Refining an antibody Fv against a Vogesella YciI family protein

The target is a YciI family protein from Vogesella, possibly a single domain of it. The site is a largely helical surface, bordered by loops and strands, that mixes hydrophobic and charged side chains.

Target: MTTMHHYLYLLHPTRPDMLRSGLSDHEAECISQHTCYLDDLCLAGKVTLFGRTTTNDERVFSMVLVNTGIEDEARRIMQADPVITGGVMRGELFPFRISGMRGMKV

Starting Fv: VH: QVQLQETGGGLVQPGASMKLSCKASGFSVGKAGMYWVRQRPGQGLEWVAWIAAFSPITDYNDKVKGRATITRDTSSNTAYLQMSSLTSEDTAVYYCARFLREFAYWGQGTTVTVSS VL: DIVLTQTPLTLPVSPGQRATISCRASQSPSELGESYSQWYQQKPGQPPKLLVYWNSNLASGVPARFSGSGSGTDFTLTIHPVEPEDFATYFCQQGPVTPGTFGGGTKLEIK

In silico complex, binder last:
């Protein structure tokens, strides 16, 4: 049996009203770069999936599922994320197990 | 218009080192994942190295790990592949590439020939 | 290790005919189940050119005579009708670029 190893990082806005009141120019740019960053990591096989909640309140978060069993690698990927380096999100990293999934087109 | 141009190929001795350059235009090499992919004579394509967008995170094919380094210089908008301890197995056309979901951009390639 | 097998290795056809090229993975290169394939055309002395992405989507500027299909680990590229400019080598790719899941190629030759 092949064991899949993952780390999950969660991203929360550093400004709680970010989505409800609208993005600043800086926030919009960082989020645009973040999307490019994660798309590239998916194509390279380093990110398994990413997405966000669709709420507009303080419960909003994004998630990134990193395809590695090495904490240092996952932490470097999280810390290099443009929304982290740009100060628009804060991150939290967890070891993670995928317990189930079906294939899907997004 | 996106363009990639490799330079630095040529004839090298076994055991020597090489450094290949990939000059990009139409995008910033700092904001894109960059790849080196090679093609040995009469064979298919084989990835060599990758460097992440926005960071110095890298990965390498096991065949070159330990003797290959991919880097970028955003001021010259150039990506690099340096390899040491070259053998005849490294003889190939080396492409730099940028892959997107709906697009793939390749340079014209630079030929490296390792011969005794 | 995942091996992509393309068949045939060489495919002689006449202009106007149908060409069908197969790409099969020894096991799924996708961590999430269904893999997605890309097809590239390469002419001598040129880099690969993307034809089909995500199984069946034509890249910009690619003629409708090209089509991709398949699912799981088995994918095909079909060219109908074959035109003189289509004689080239075709490569499949499934899954992410790292770990380098490219096929070995199929040479489409004039019969």
């Amino acid at each position: 049996m092949t064991t899949m190893h993952h780390y999950l990082y969660l991203l929360h806005p550093t400004r709680p009203d970010m989505l409800r009141s609208g993005l600043s120019d800086h926030e919009a740019e960082c989020i645009s770069q973040h999307t490019c960053y994660l798309d590239d990591l998916c194509l390279a096989g380093k990110v398994t999936l990413f997405g966000r909640t669709t709420t507009n309140d303080e419960r909003v978060f994004s998630m990134v599922l990193v395809n590695t069993g090495i904490e240092d690698e996952a932490r470097r990927i999280m810390q290099a994320d443009p929304v982290i380096t740009g100060g628009v999100m804060r991150g939290e990293l967890f070891p993670f197990r995928i317990s189930g999934m079906r294939g899907m087109k997004v | 218009q996106v363009q990639l141009q490799e330079t630095g190929g040529g004839l090298v001795q076994p055991g020597a080192s090489m450094k290949l350059s990939c000059k990009a235009s139409g995008f910033s090499v700092g904001k894109a994942g960059m790849y080196w992919v090679r093609q040995r004579p009469g064979q298919g394509l084989e990835w060599v190295a990758w460097i992440a967008a926005f960071s110095p995170i890298t990965d390498y094919n096991d065949k070159v790990k330990g003797r290959a380094t991919i880097t970028r210089d955003t001021s010259s908008n150039t990506a690099y592949l340096q390899m040491s301890s070259l053998t005849s197995e490294d003889t190939a056309v080396y492409y730099c590439a940028r892959f997107l979901r709906e697009f793939a951009y390749w340079g014209q390639g630079t030929t490296v020939t390792v011969s005794s | 290790d995942i091996v992509l097998t393309q068949t045939p290795l060489t495919l002689p056809v006449s202009p106007g005919q149908r060409a069908t090229i197969s790409c099969r993975a020894s096991q799924s290169p996708s961590e999430l189940g269904e893999s997605y394939s890309q097809w590239y055309q390469q002419k001598p002395g040129q880099p690969p050119k993307l034809l089909v992405y995500w199984n069946s989507n034509l890249a910009s500027g690619v003629p409708a005579r090209f089509s991709g299909s398949g699912s799981g680990t088995d994918f095909t590229l079909t060219i109908h009708p074959v035109e003189p400019e289509d004689f080239a080598t075709y490569f499949c790719q499934q899954g992410p670029v790292t770990p380098g899941t490219f096929g070995g190629g199929t040479k489409l030759e004039i019969k």

All structures and binding changes here come from computation, not experiment. H: and L: mark the binder's heavy and light chains, unprefixed residues are the target's, and numbering is sequential along each chain. Each step builds on the current lead, which changes only when a variant beats it.

1. H:Phe54 to Leu, H:Phe99 to Leu and L:Thr98 to Ala. H:Phe54 lies against Gln33, Cys36, Tyr37 and Pro82, H:Phe99 grazes Leu43, and L:Thr98 hydrogen-bonds to the Ala44 backbone. Bearing these replacements, the binder is predicted to bind less strongly. H:Leu54 misses Tyr37 and Pro82, and the H:Arg101 salt bridge to Asp39 disappears, losses that may outweigh new contacts nearby.

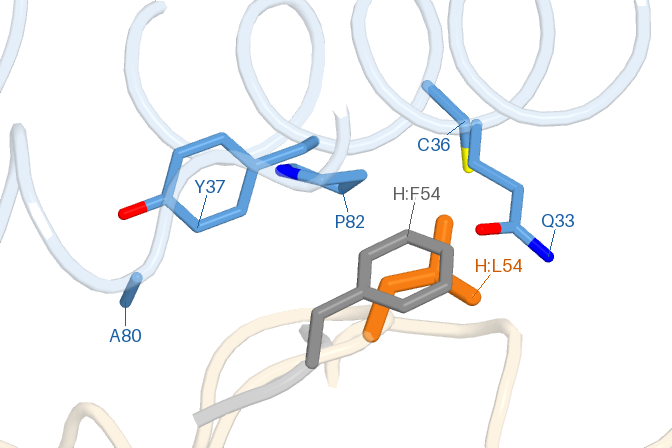
H:Phe54 to Leu near Gln33, Cys36, Tyr37 and Pro82, with the old side chain gray, the new orange and the target blue. Only one of the repeated predictions is pictured each time, with dashes for its possible hydrogen bonds; the text goes by what most predictions agree on, which may be fewer bonds.

2. H:Trp50 to Leu, H:Arg101 to Ser and L:Pro96 to Ile. The tryptophan covers Leu41, Ala44 and Lys46, the arginine pairs with Asp39, and the proline meets Gly45. With these in place, predicted engagement is far worse. No reliable pose emerges, though losing the broad indole is a plausible cause.

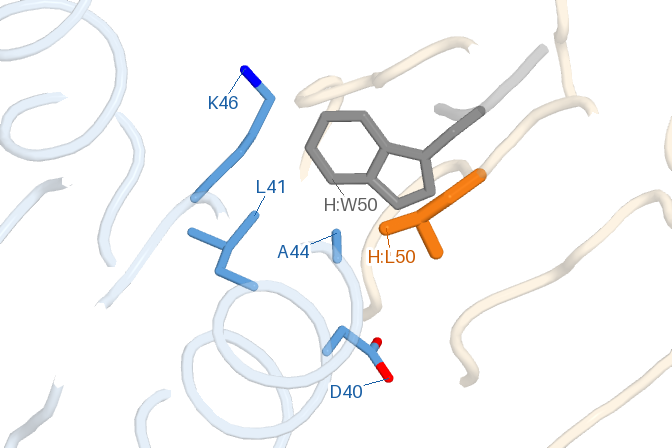
H:Trp50 to Leu near Leu41, Ala44 and Lys46.

3. H:Tyr35 to Asn, H:Ala53 to Lys and H:Phe54 to Ile. The first two skim the helix around Asp40, while the phenylalanine occupies the Cys36 patch. Expected effect on affinity: strongly detrimental. The complex is uncertain, but a branched side chain may substitute poorly for the flat ring.

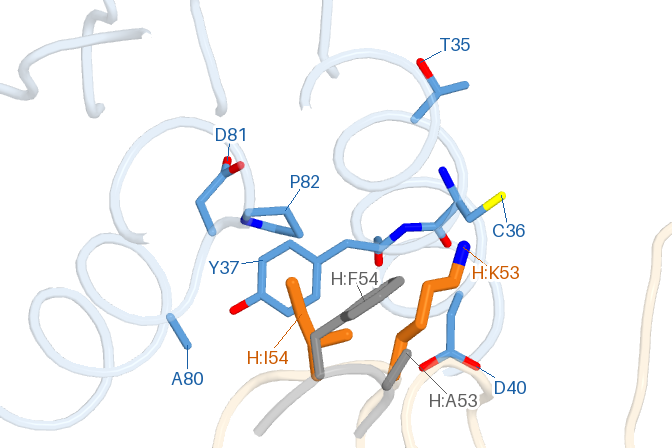
H:Phe54 to Ile and H:Ala53 to Lys, overlaid on the earlier pose near Tyr37 and Asp40.

4. H:Gly33 to Pro, H:Trp50 to Tyr and L:Leu32 to Gln. The glycine brushes Asp40, the tryptophan covers the Leu41 patch, and the leucine contacts Thr48 and Met101. Modelled binding is badly impaired. No convincing pose results, and reduced hydrophobic surface or proline's backbone constraint could be responsible.

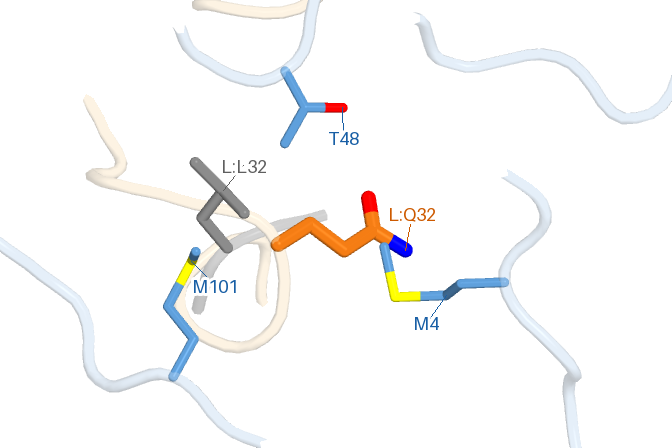
L:Leu32 to Gln, overlaid on the earlier pose near Thr48 and Met101.

5. H:Lys31 to Asn, H:Ser55 to Ile, H:Arg101 to Gln and L:Leu32 to Phe. The lysine has no steady partner, the serine grazes Tyr37 and Ala80, and the others hold Asp39 and the Thr48 patch, respectively. The binder is expected to bind far less avidly. Its placement is unresolved, so crowding and the lost salt bridge are only guesses.

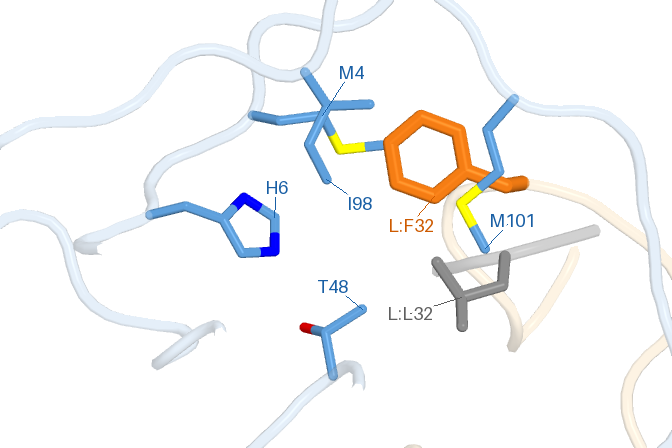
L:Leu32 to Phe near Thr48, Ile98 and Met101.

6. H:Trp50 to Gln, H:Ala52 to Asn, H:Arg101 to Tyr and L:Thr98 to Ile. The originals line the stretch from Asp39 to Lys46, with the alanine just reaching Leu41. So altered, the binder is predicted to bind much less strongly. There is no dependable pose, perhaps because a large ring, a charge and a hydroxyl go at once.

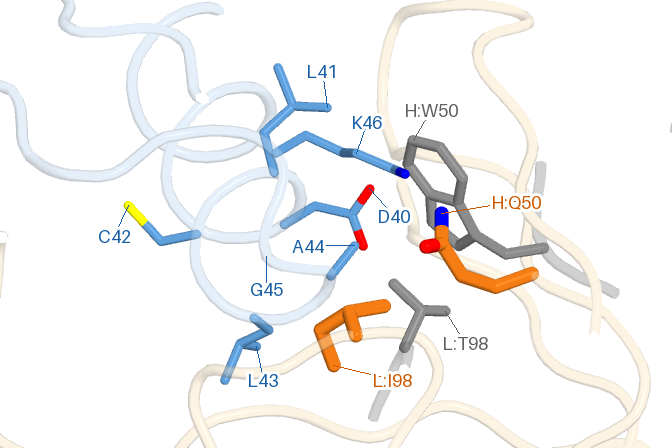
L:Thr98 to Ile and H:Trp50 to Gln, overlaid on the earlier pose near Leu41 and Ala44.

7. L:Val97 to Ile. This CDR-L3 valine shares a backbone hydrogen bond with Leu43. With isoleucine in place, predicted engagement is better, making this the current lead. The same bond persists, so the residue's own contacts do not explain the gain.

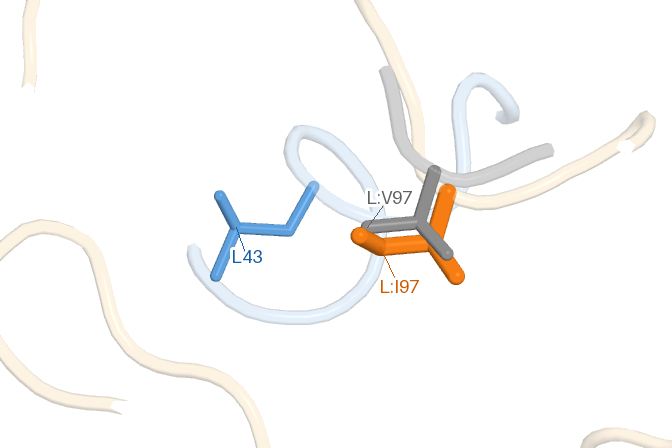
L:Val97 to Ile beside Leu43.

8. H:Gly33 to Ile, H:Phe54 to Leu and L:Glu31 to Lys. In the current lead, the glycine backbone bonds to Asp40, the phenylalanine meets Gln33, Tyr37 and Pro82, and the glutamate lacks a steady partner. Computed effect on affinity: strongly detrimental. The pose is uncertain, but bulk beside Asp40 may compound the ring's removal.

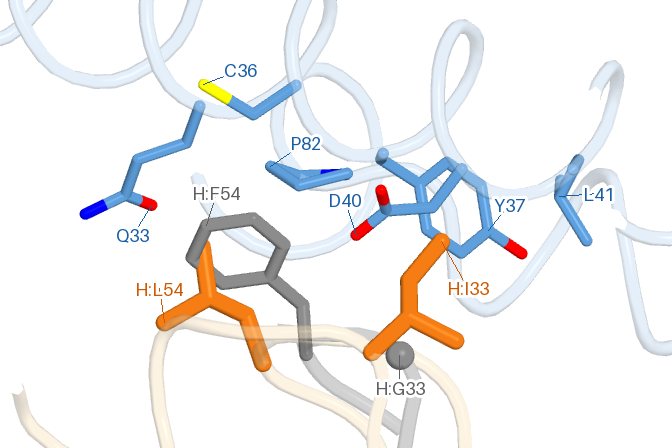
H:Phe54 to Leu and H:Gly33 to Ile, overlaid on the earlier pose near Tyr37 and Asp40.

9. H:Phe54 to Val, L:Glu31 to Ile, L:Ser35 to Asn and L:Pro96 to Val. Only the phenylalanine, around Tyr37, and the proline, at Gly45, make steady contact. Predicted binding is severely impaired. No clear pose remains, possibly because valine reproduces neither ring's shape.

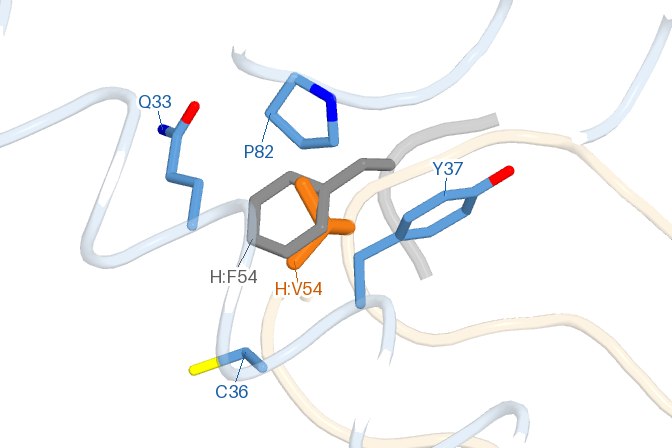
H:Phe54 to Val near Gln33, Tyr37 and Pro82.

10. L:Glu34 to Lys. This CDR-L1 glutamate lightly touches Met104. With the charge reversed, the binder is expected to bind less avidly. The lysine only grazes Met104 and Val106, while CDR-L3 loses hydrogen bonds to Leu43 and Ala44, suggesting a shift in how the Fv sits.

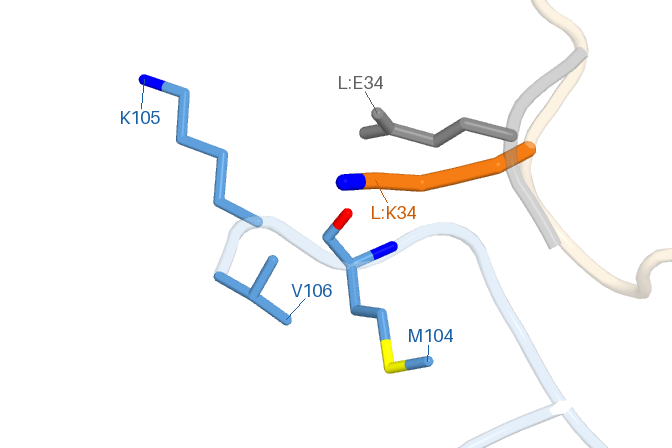
L:Glu34 to Lys near Met104, Lys105 and Val106.

11. H:Ser55 to Gly, H:Arg98 to Lys and L:Ser28 to Leu. The first brushes Tyr37 and Ala80, the second brushes Asp40, and the third has no lasting contact. Bearing these, the binder has roughly unchanged predicted strength, and they are not kept. None of the new residues engages steadily, so probably little was at stake.

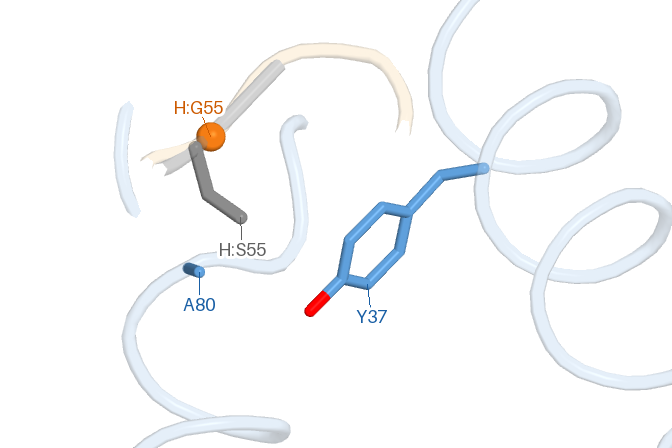
H:Ser55 to Gly near Tyr37 and Ala80.

12. H:Phe54 to Asp, L:Ser28 to Ala and L:Ile97 to Glu. The phenylalanine rests on the Tyr37 patch, the serine is unengaged, and the isoleucine backbone bonds to Leu43. With these in place, modelled engagement is far worse. The geometry is unresolved, but carboxylates beside nonpolar surface would likely be costly to desolvate.

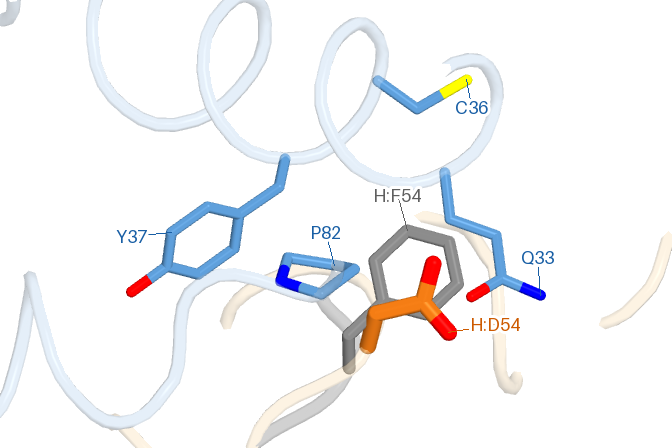
H:Phe54 to Asp near Cys36, Tyr37 and Pro82.

13. H:Ala53 to Lys, H:Asp59 to Gln, L:Leu32 to Arg and L:Glu34 to Asp. H:Asp59 forms a salt bridge with Lys46, L:Leu32 nestles against Thr48, Ile98 and Met101, and the others make glancing contact. Expected effect on affinity: strongly detrimental. No trustworthy pose appears, and arginine in a mostly hydrophobic patch is one suspect.

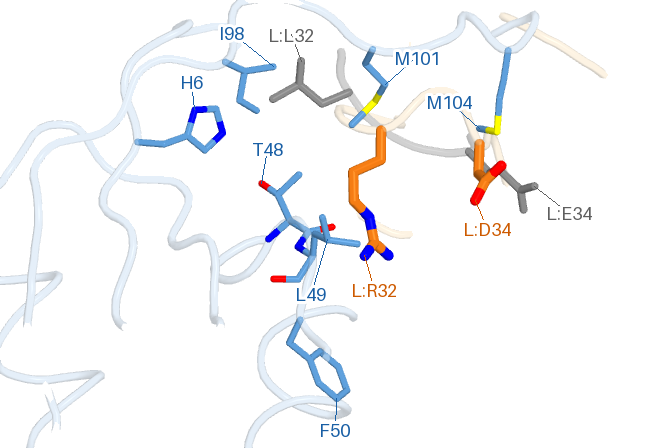
L:Leu32 to Arg and L:Glu34 to Asp, overlaid on the earlier pose near Ile98, Met101 and Met104.

14. H:Ile57 to Leu, H:Asp59 to Phe and H:Leu100 to Lys. The isoleucine contacts Arg76 and Ile77, the aspartate pairs with Lys46, and H:Leu100 skims Asp40 and Leu43. Predicted binding is improved, and all three carry forward. H:Leu57 adds Tyr37, H:Phe59 spans Lys46, Glu73 and Ile77, and H:Lys100 forms a salt bridge with Asp40. Broader packing and the new ion pair may together outweigh the old bridge.

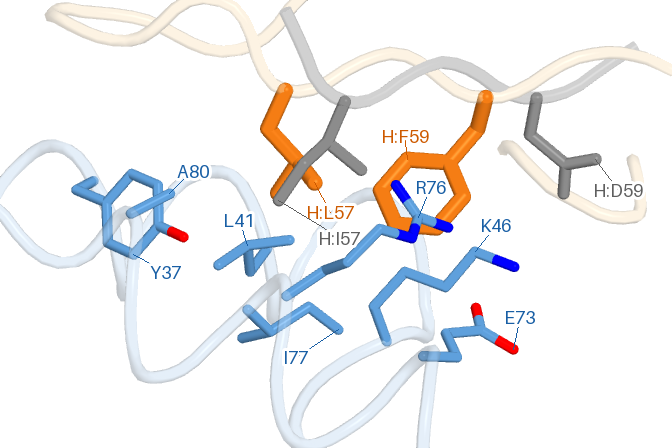
H:Ile57 to Leu and H:Asp59 to Phe near Tyr37, Lys46, Glu73 and Ile77.

15. H:Pro56 to Asp, H:Ala104 to Asn and L:Pro99 to Thr. None of the originals touches the target consistently. The binder is expected to bind more avidly and becomes the current lead. L:Thr99 rests against Ala44 and hydrogen-bonds to its backbone, which may help, since proline cannot donate such a bond. H:Leu57 and H:Phe59 extend their packing, although the H:Lys100 salt bridge disappears.

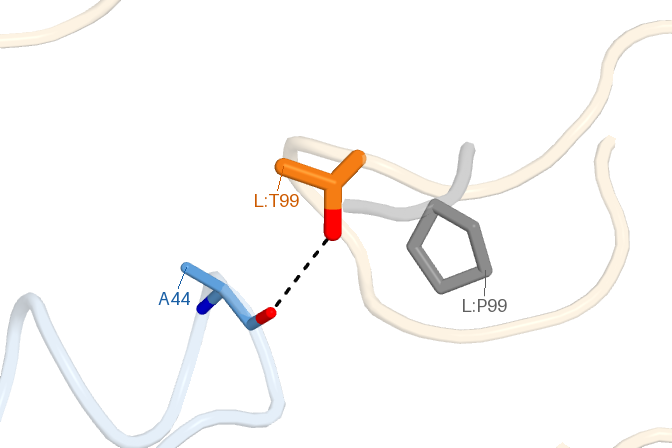
L:Pro99 to Thr beside Ala44.

16. H:Gly33 to Ser, H:Phe103 to Asp, L:Pro29 to Val and L:Glu34 to Lys. The glycine backbone bonds to Asp40, the glutamate grazes Gly103, and the others lack steady contacts. Bearing these, the binder is predicted to bind more strongly, so all are kept. H:Ser33 both hydrogen-bonds to Asp40 and sits against it, a plausible but unisolated contribution. L:Lys34, unfavorable alone in step 10, has no steady contact and may simply be tolerated here.

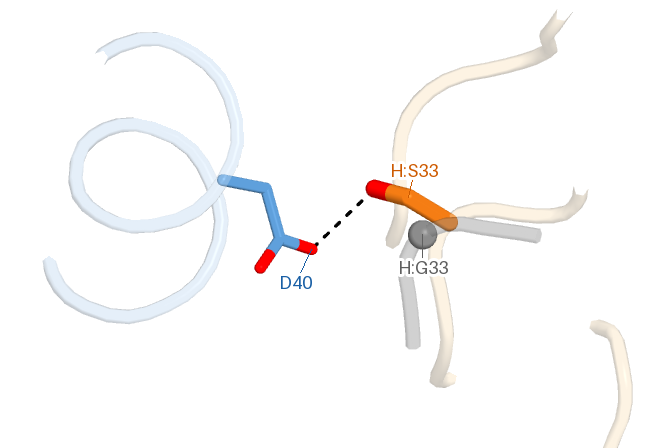
H:Gly33 to Ser beside Asp40.

The best design combines steps 7, 14, 15 and 16. It has a confidently modelled interface and is predicted to bind far better than the start.

Final Fv: VH: QVQLQETGGGLVQPGASMKLSCKASGFSVGKASMYWVRQRPGQGLEWVAWIAAFSDLTFYNDKVKGRATITRDTSSNTAYLQMSSLTSEDTAVYYCARFKREDNYWGQGTTVTVSS VL: DIVLTQTPLTLPVSPGQRATISCRASQSVSELGKSYSQWYQQKPGQPPKLLVYWNSNLASGVPARFSGSGSGTDFTLTIHPVEPEDFATYFCQQGPITTGTFGGGTKLEIK

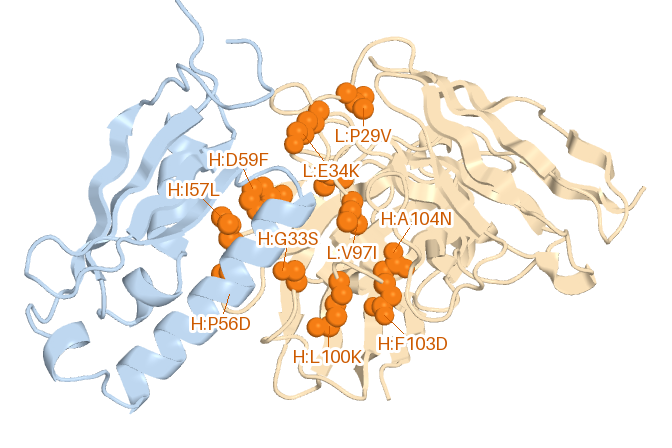
The final complex, with the target pale blue, the binder pale orange and changed side chains as orange spheres.

The predictions favor a hydrophobic CDR-H2 across the target's helices: H:Trp50 on Leu41 and Ala44, H:Phe54 on Gln33 and Cys36, and H:Leu57 and H:Phe59 around Ile77. They also favor aliphatic L:Leu32 by Thr48 and Met101, a small residue such as H:Ser33 facing Asp40, and CDR-L3 hydrogen bonds from L:Ile97, L:Thr98 and L:Thr99 to the backbone of Leu43 and Ala44. Only the gain from L:Ile97 is isolated.

They disfavor shrinking H:Trp50 or H:Phe54, putting polar or bulkier residues in place of L:Leu32, crowding Asp40, and replacing H:Arg101 or L:Pro96, although each warning rests on combined replacements.